Fitting a nanobody to the Tn916 excisionase

How does a protein cover an oily patch that has charged groups right beside it? Burying hydrocarbon is favorable, but stripping water from a charge is costly. This site on the excisionase of transposon Tn916, from Negativicutes, poses that problem: a phenylalanine and two isoleucines lie near a glutamate-rich helix and loops with exposed backbone.

The target sequence is: MKEQSQKLPLNQRFTLTLKEASQYFHIGEKKLRKMAAEDPGAGFLIHNGRKVLIIREEFEQFLRQTSCI

The starting nanobody is: ELQLVESGGGLVQAGGSLTVSCAASGRTISDYTAGWSRQAPGKERELVAGYSNRGRTYYADSVKGRFTISRDNAKNTLYLQMNSLKPEDTAMYYCAAYGARSGKYYGGTFAGYWGQGTQVTVSG

Predicted complex (target, then binder):
Amino acid sequence: MKEQSQKLPLNQRFTLTLKEASQYFHIGEKKLRKMAAEDPGAGFLIHNGRKVLIIREEFEQFLRQTSCI
Amino acid sequence: ELQLVESGGGLVQAGGSLTVSCAASGRTISDYTAGWSRQAPGKERELVAGYSNRGRTYYADSVKGRFTISRDNAKNTLYLQMNSLKPEDTAMYYCAAYGARSGKYYGGTFAGYWGQGTQVTVSG
Repeated sequence: MKEQSQKLPLNQRFTLTLKEASQYFHIGEKKLRKMAAEDPGAGFLIHNGRKVLIIREEFEQFLRQTSCI
Repeated sequence: ELQLVESGGGLVQAGGSLTVSCAASGRTISDYTAGWSRQAPGKERELVAGYSNRGRTYYADSVKGRFTISRDNAKNTLYLQMNSLKPEDTAMYYCAAYGARSGKYYGGTFAGYWGQGTQVTVSG
């Protein structure tokens, strides 16, 4: 969850829920859910129990690489 | 290809300590966000600790203050030091590395690597 405190800023969290990632990256939650469904094995995803989480730093790197193409 | 092999599991009494290791080969573990997950019988797999490729650490609330993740880049090895162990910590512990190198979202359909796990059993 959070290392300490449910109040960690999004830019300091290790993982983000899809809702949190939507807020942080300004990408629609529907879009993020679609991406996760299309590639459940993507390297920026962690399946934690039944939830799908986004690894913040990996997704940042993915977006930087994508915007350069 | 990154290969991950966990070791160091075993039987320990409640309140005890244990260190599990994840030896990586084929590629450099520090290029990946890596971490430890665990799965007890009949339960879902749970992320317990993470170590980003930029050095930032993460701990699940259930282990915070008791577990310490670390990485030795010279040995290409990720560690999990587990202190104040409880019977609830009994599980198969898996090492994982995340983040693709290339492909659709980093190199095709897969970017994560997992070891086969090491069993930790806490009695008491």

All structures and binding outcomes here are computed, and none has been tested experimentally. Residues are numbered sequentially along each chain, without an antibody numbering scheme. Each variant makes one change to the binder, whose three variable loops are called CDRs, and is compared with the parent, the best design so far.

Q: Thr33 in CDR1 rests against target Phe14 and Glu58 and hydrogen bonds to the latter. True or false: with alanine in place of Thr33, the nanobody binds less well.

A: True, predicted binding weakens, and no reliable bound arrangement emerges. Losing the hydroxyl probably deprives the glutamate of a partner.

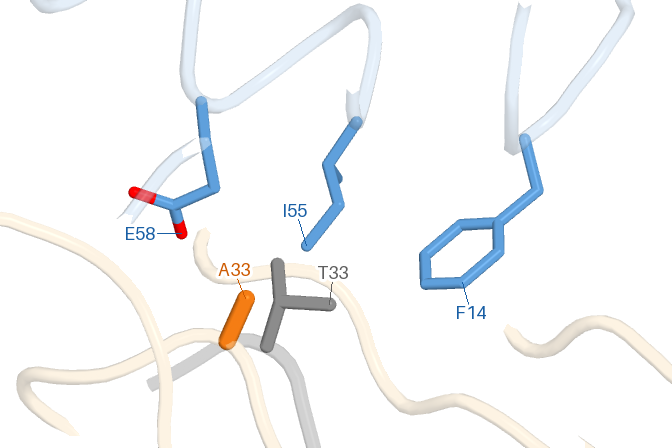
Alanine (orange) in place of Thr33 (gray), with target Phe14, Ile55 and Glu58 in blue. Only one of the repeated predictions is pictured each time, with dashes for its possible hydrogen bonds; the text counts only contacts that most of the models share.

Q: Gly50 in CDR2 only grazes target Phe14. Is tyrosine in place of Gly50 tolerated without loss of affinity?

A: No, predicted affinity falls. The binder's placement becomes uncertain, perhaps because there is no room for a ring here.

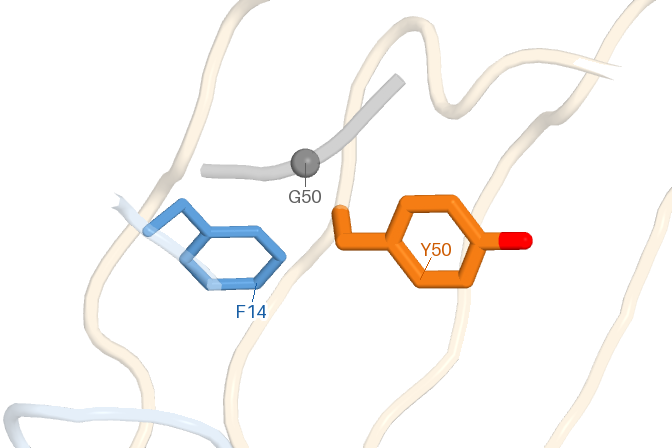
Tyrosine in place of Gly50, with target Phe14.

Q: Tyr58 in CDR2 lies against target Phe14. Tell me whether asparagine in place of Tyr58 affects binding.

A: It seems to: modelled binding weakens, with no dependable fit. A small amide probably cannot cover the phenylalanine as an aromatic ring does.

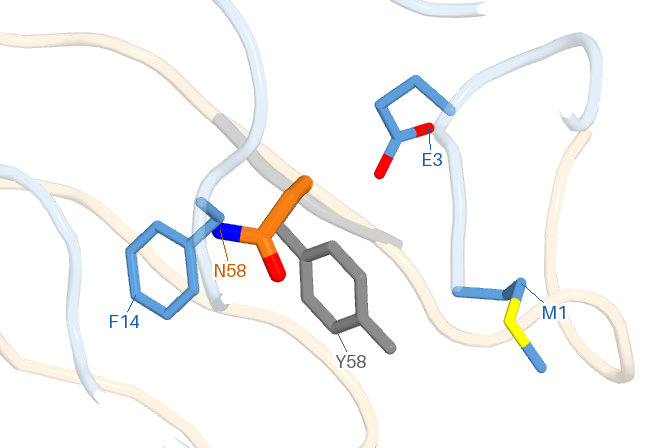
Asparagine in place of Tyr58, overlaid on the parent's pose, with target Met1, Glu3 and Phe14.

Q: Ser52 in CDR2 touches target Phe14 and hydrogen bonds to target Glu57. Could you help me understand how tyrosine in place of Ser52 affects recognition?

A: Predicted recognition suffers, and the complex is poorly defined. Tyrosine keeps a hydroxyl, but likely holds it too far out to make the same bond.

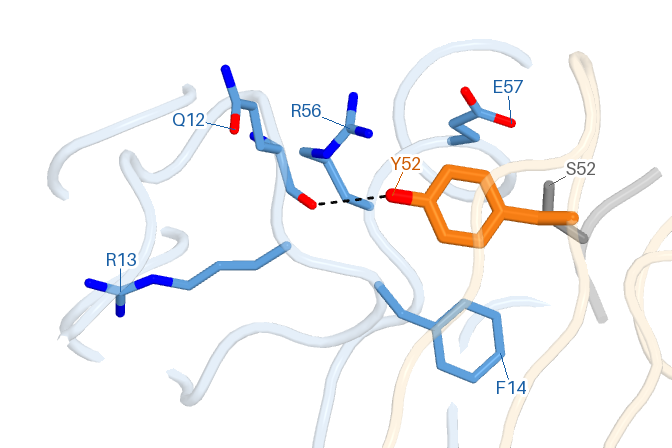
Tyrosine in place of Ser52, with target residues including Phe14 and Glu57.

Q: Gly99 in CDR3 shares a backbone hydrogen bond with target Gly43. True or false: phenylalanine in place of Gly99 weakens binding.

A: True, the variant is expected to bind less well. It has no convincing docked position, and a bulky side chain may keep the two backbones apart.

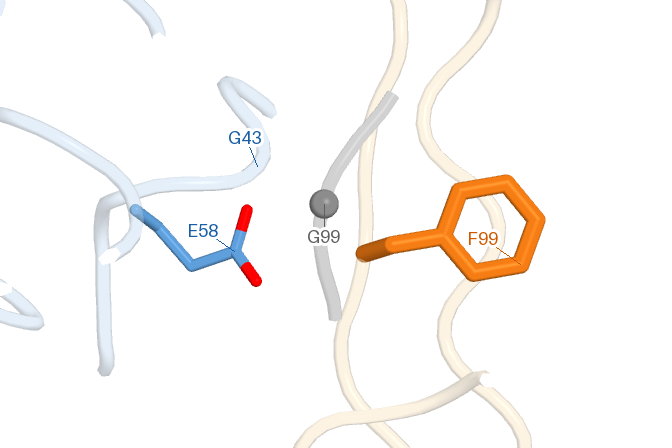
Phenylalanine in place of Gly99, with target Gly43 and Glu58.

Q: Is arginine in place of Ser52, which contacts target Phe14 and Glu57, tolerated?

A: No, computed affinity drops, and the binding geometry is unresolved. Both arginine and tyrosine do worse than serine, suggesting that space is tight even for a charge that complements the glutamate.

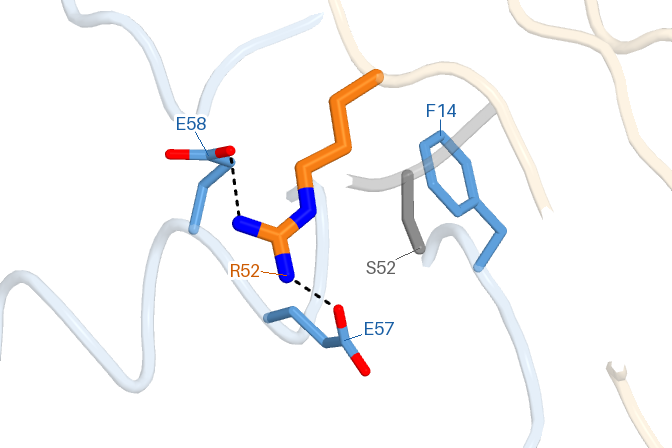
Arginine in place of Ser52, with target Phe14, Glu57 and Glu58.

Q: Tyr98 in CDR3 covers target Ile46 and Ile55. Tell me whether proline in place of Tyr98 affects binding.

A: Apparently so: predicted binding weakens, leaving no trustworthy contacts to inspect. Proline removes the broad aromatic surface and may also bend the loop.

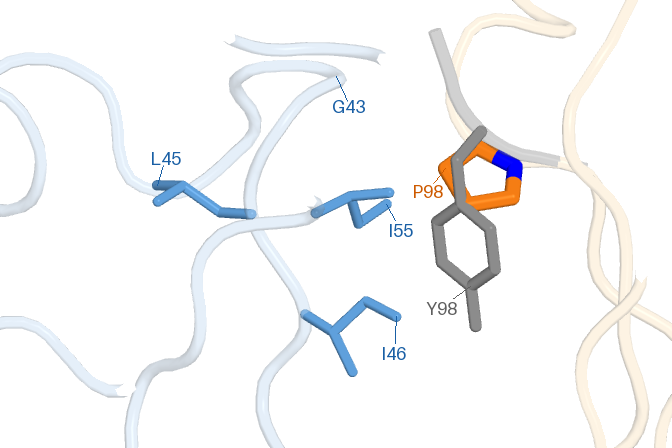
Proline in place of Tyr98, overlaid on the parent's pose, with target Gly43, Leu45, Ile46 and Ile55.

Q: Asn53 in CDR2 scarcely reaches target Glu57, Glu58 and Gln61. What does arginine in place of Asn53 do to recognition?

A: Predicted recognition improves greatly, and this variant becomes the parent. Arg53 forms a salt bridge with target Glu58, so its length and positive charge probably suit the acidic helix. Elsewhere, binder Leu47 gains packing against target Asn48 and binder Arg56 bonds to the backbone of target Gln12, while binder Glu44 loses its bond to the backbone of target Arg50.

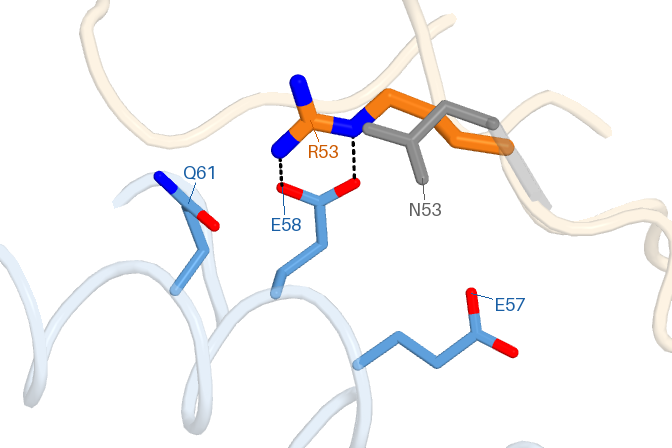
Arginine in place of Asn53, with target Glu57, Glu58 and Gln61.

Q: Thr33 still touches target Phe14 and hydrogen bonds to target Glu58. True or false: with asparagine in place of Thr33, binding falls below the parent's.

A: True, and by a large predicted margin. Asparagine keeps those contacts and adds target Ile55, but the binder shifts. Its framework residues Glu44 and Arg45 lose contacts with target Gly49, and its Leu47 leaves target Ile46. Accommodating the amide appears to disturb the wider fit.

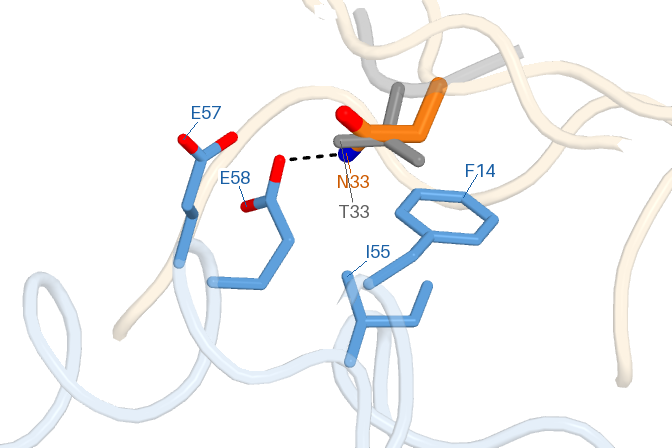
Asparagine in place of Thr33, with target Phe14, Ile55, Glu57 and Glu58.

Q: Arg53 pairs with the charge on target Glu58. Is histidine in place of Arg53 tolerated?

A: No, affinity is predicted to decline. Histidine hydrogen bonds to the same glutamate, but is shorter and mostly neutral. Gains elsewhere, including a salt bridge from binder Arg56 to target Glu57, apparently do not compensate.

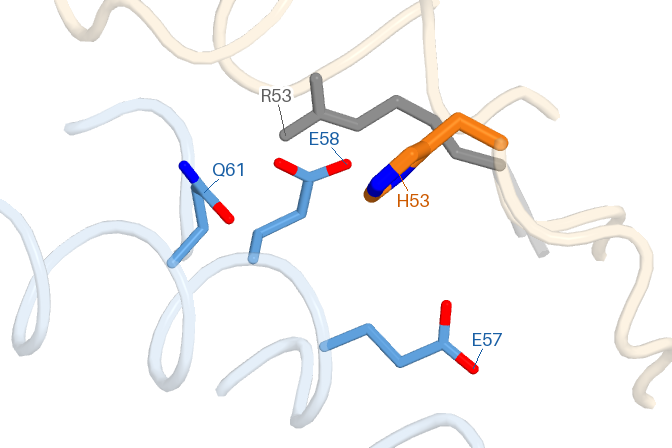
Histidine in place of Arg53, with target Glu57, Glu58 and Gln61.

Q: Tell me whether leucine in place of Arg53, the salt bridge partner of target Glu58, affects binding.

A: It seems to: modelled binding weakens sharply, and the binder cannot be placed with confidence. Leucine offers the glutamates neither charge nor hydrogen bonds, which likely explains the loss.

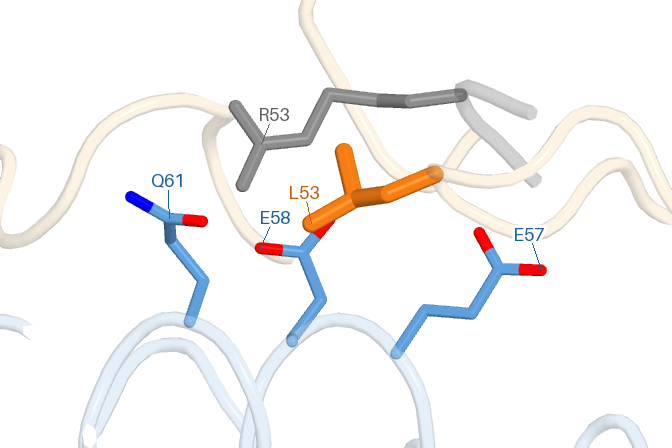
Leucine in place of Arg53, overlaid on the parent's pose, with target Glu57, Glu58 and Gln61.

Q: Binder Arg56 in CDR2 touches target Gln12 and Phe14, bonds to the former's backbone, and lies near the target's own Arg56. I wonder how leucine in place of Arg56 on the binder affects recognition.

A: Computed recognition improves, and the change is carried forward. Leucine keeps only the contact with target Phe14. Covering that ring without bringing two positive charges together is probably worth more than the lost hydrogen bond.

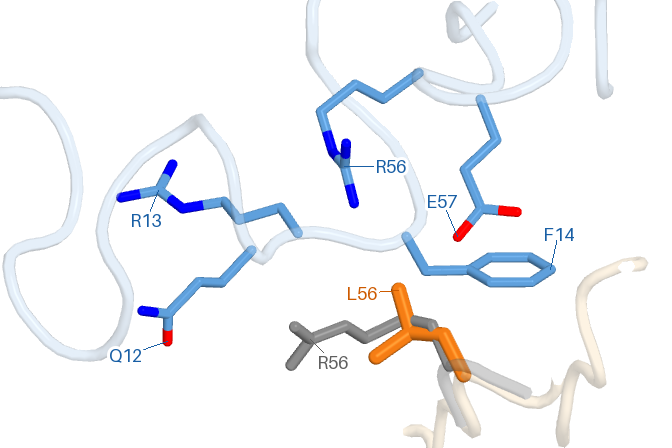
Leucine in place of binder Arg56, with target residues including Gln12, Phe14 and Arg56.

Q: Tyr98 sits on target Ile46 and Ile55. True or false: with leucine in place of Tyr98, the nanobody binds less well than the parent.

A: True, predicted binding is much weaker. Leucine reaches both isoleucines, but the binder moves and loses contacts with target Gly41, His47 and Asn48. The larger tyrosine may hold the surfaces in a better alignment.

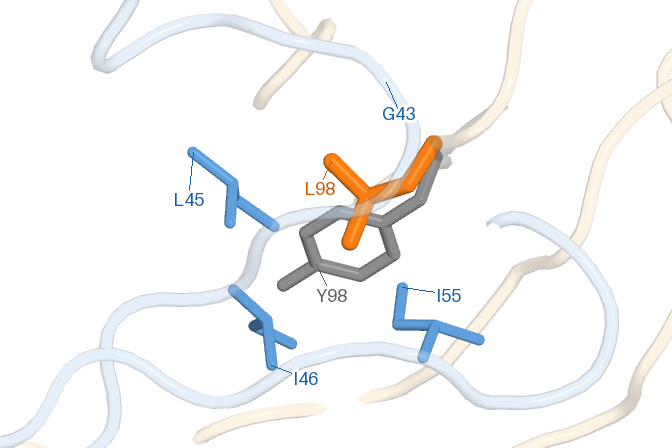
Leucine in place of Tyr98, with target Gly43, Leu45, Ile46 and Ile55.

Q: Arg53 retains its salt bridge to target Glu58 in this parent. Is proline in place of Arg53 tolerated?

A: No, expected affinity falls steeply. Proline merely brushes target Glu57, and binder Leu47 loses its packing against target Asn48. As with histidine and leucine, the missing charge pair is the likely cause.

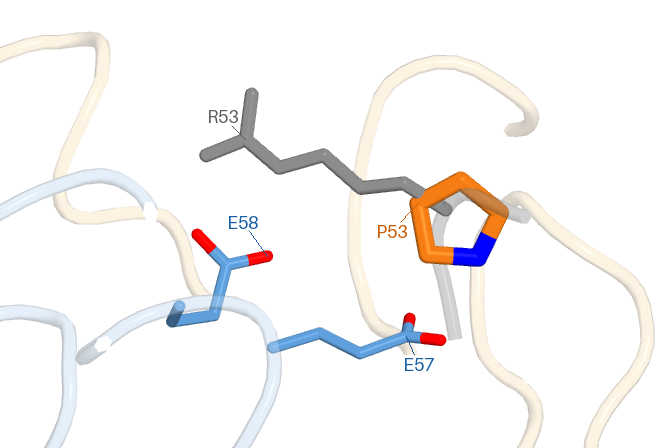
Proline in place of Arg53, with target Glu57 and Glu58.

Q: Gly50 makes only glancing contact with target Phe14. Tell me whether aspartate in place of Gly50 affects binding.

A: It appears to: predicted binding is far weaker, with no clear bound orientation. Aspartate may crowd the spot, as tyrosine might, while also burying a charge beside a nonpolar ring.

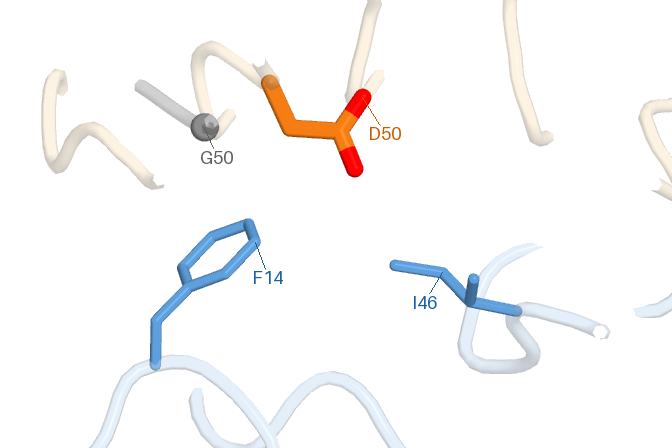
Aspartate in place of Gly50, with target Phe14 and Ile46.

Q: Ala111 in CDR3 touches target Gly41, and its backbone hydrogen bonds to target His47. Can you explain the effect of glutamine in place of Ala111 on recognition?

A: Modelled recognition improves, making this the parent. Glutamine has no lasting target contact, so its own interactions do not explain the gain. Binder Tyr105 now meets target Gly43 through packing and a backbone hydrogen bond, and the backbone of binder Arg54 bonds to target Glu57, while binder Thr109 loses its bond to target His47. The loop may be settling differently.

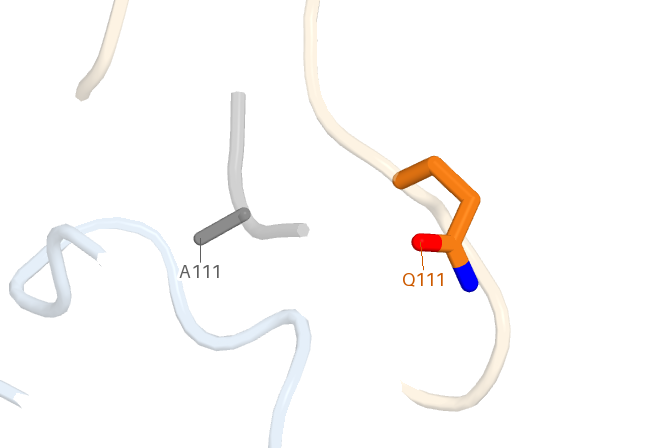
Glutamine in place of Ala111, with the earlier binder overlaid on the variant's pose and no target residue close enough to draw.

Q: True or false: valine in place of Tyr98, which still covers target Ile46 and Ile55, weakens binding.

A: True, and the predicted loss is large. Valine hardly reaches target Gly43, Ile55 and Glu58. The backbone bonds from binder Gly99 and Tyr105 to target Gly43 disappear, as does the one from binder Arg54 to target Glu57. Tyrosine's bulk seems to support the surrounding interface.

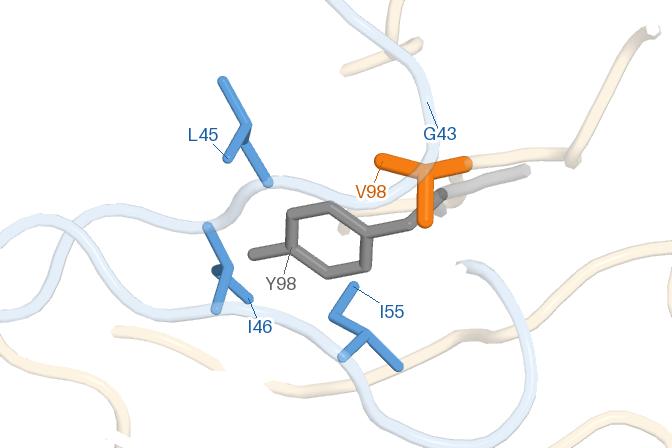
Valine in place of Tyr98, with target Gly43, Leu45, Ile46 and Ile55.

Q: Phe110 in CDR3 just skims target Gly41. Is tyrosine in place of Phe110 tolerated?

A: No, computed affinity decreases. Tyrosine finds no stable partner on the target, binder Tyr105 parts from target Gly43, and binder Arg54 loses its backbone bond to target Glu57. The added hydroxyl may act indirectly, through the shape of the loop.

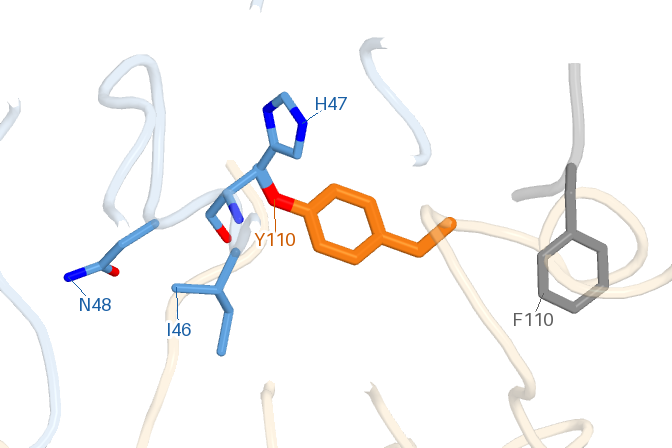
Tyrosine in place of Phe110, with the parent overlaid on the variant's pose and target Ile46, His47 and Asn48 drawn.

The best design of the series carries arginine in place of Asn53, leucine in place of Arg56 and glutamine in place of Ala111. It is predicted to bind far better than the start, and its interface is modelled with confidence.

Its sequence is: ELQLVESGGGLVQAGGSLTVSCAASGRTISDYTAGWSRQAPGKERELVAGYSRRGLTYYADSVKGRFTISRDNAKNTLYLQMNSLKPEDTAMYYCAAYGARSGKYYGGTFQGYWGQGTQVTVSG

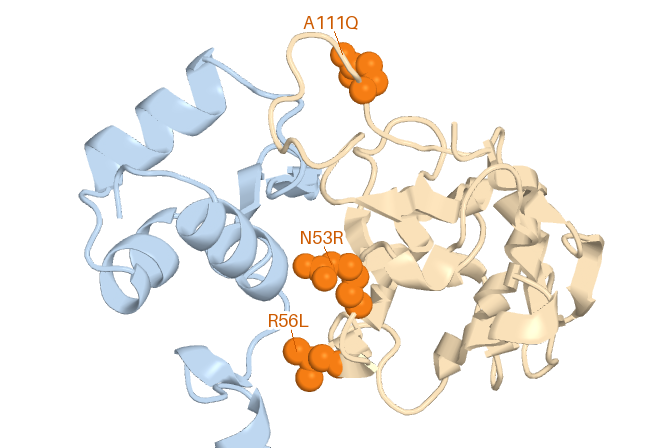
The final complex, with the target pale blue, the binder pale orange and side chains that differ from the start as orange spheres.

So what does this target want? Around target Phe14, the predictions favor nonpolar cover from binder Leu56 and Tyr58, with small residues between them: glycine at 50 and serine at 52. Along the acidic helix, they favor compact hydrogen bond donors at binder Thr33 and Ser52, and a long, positive side chain at 53 to pair with target Glu58.

Over target Ile46 and Ile55, they favor the broad ring of binder Tyr98. Backbone bonds extend the modelled interface, from binder Gly99 and Tyr105 to target Gly43, and from binder Gly107 and Gly108 to target Asp39. Glutamine at 111 and phenylalanine at 110 are preferred, possibly for the loop shape they support. The binder's framework residues Glu44, Arg45 and Leu47 meet the target between Ile46 and Arg50, though no variant tests them.

The predictions argue against bulk at binder positions 50, 52 and 99, a negative charge at 50, smaller side chains at 58 and 98, a neutral residue at 53, and a positive one at 56 near the target's arginine. Even when a replacement keeps the local contacts, as asparagine at 33 and leucine at 98 do, they favor the residue that also preserves the fit of the whole interface.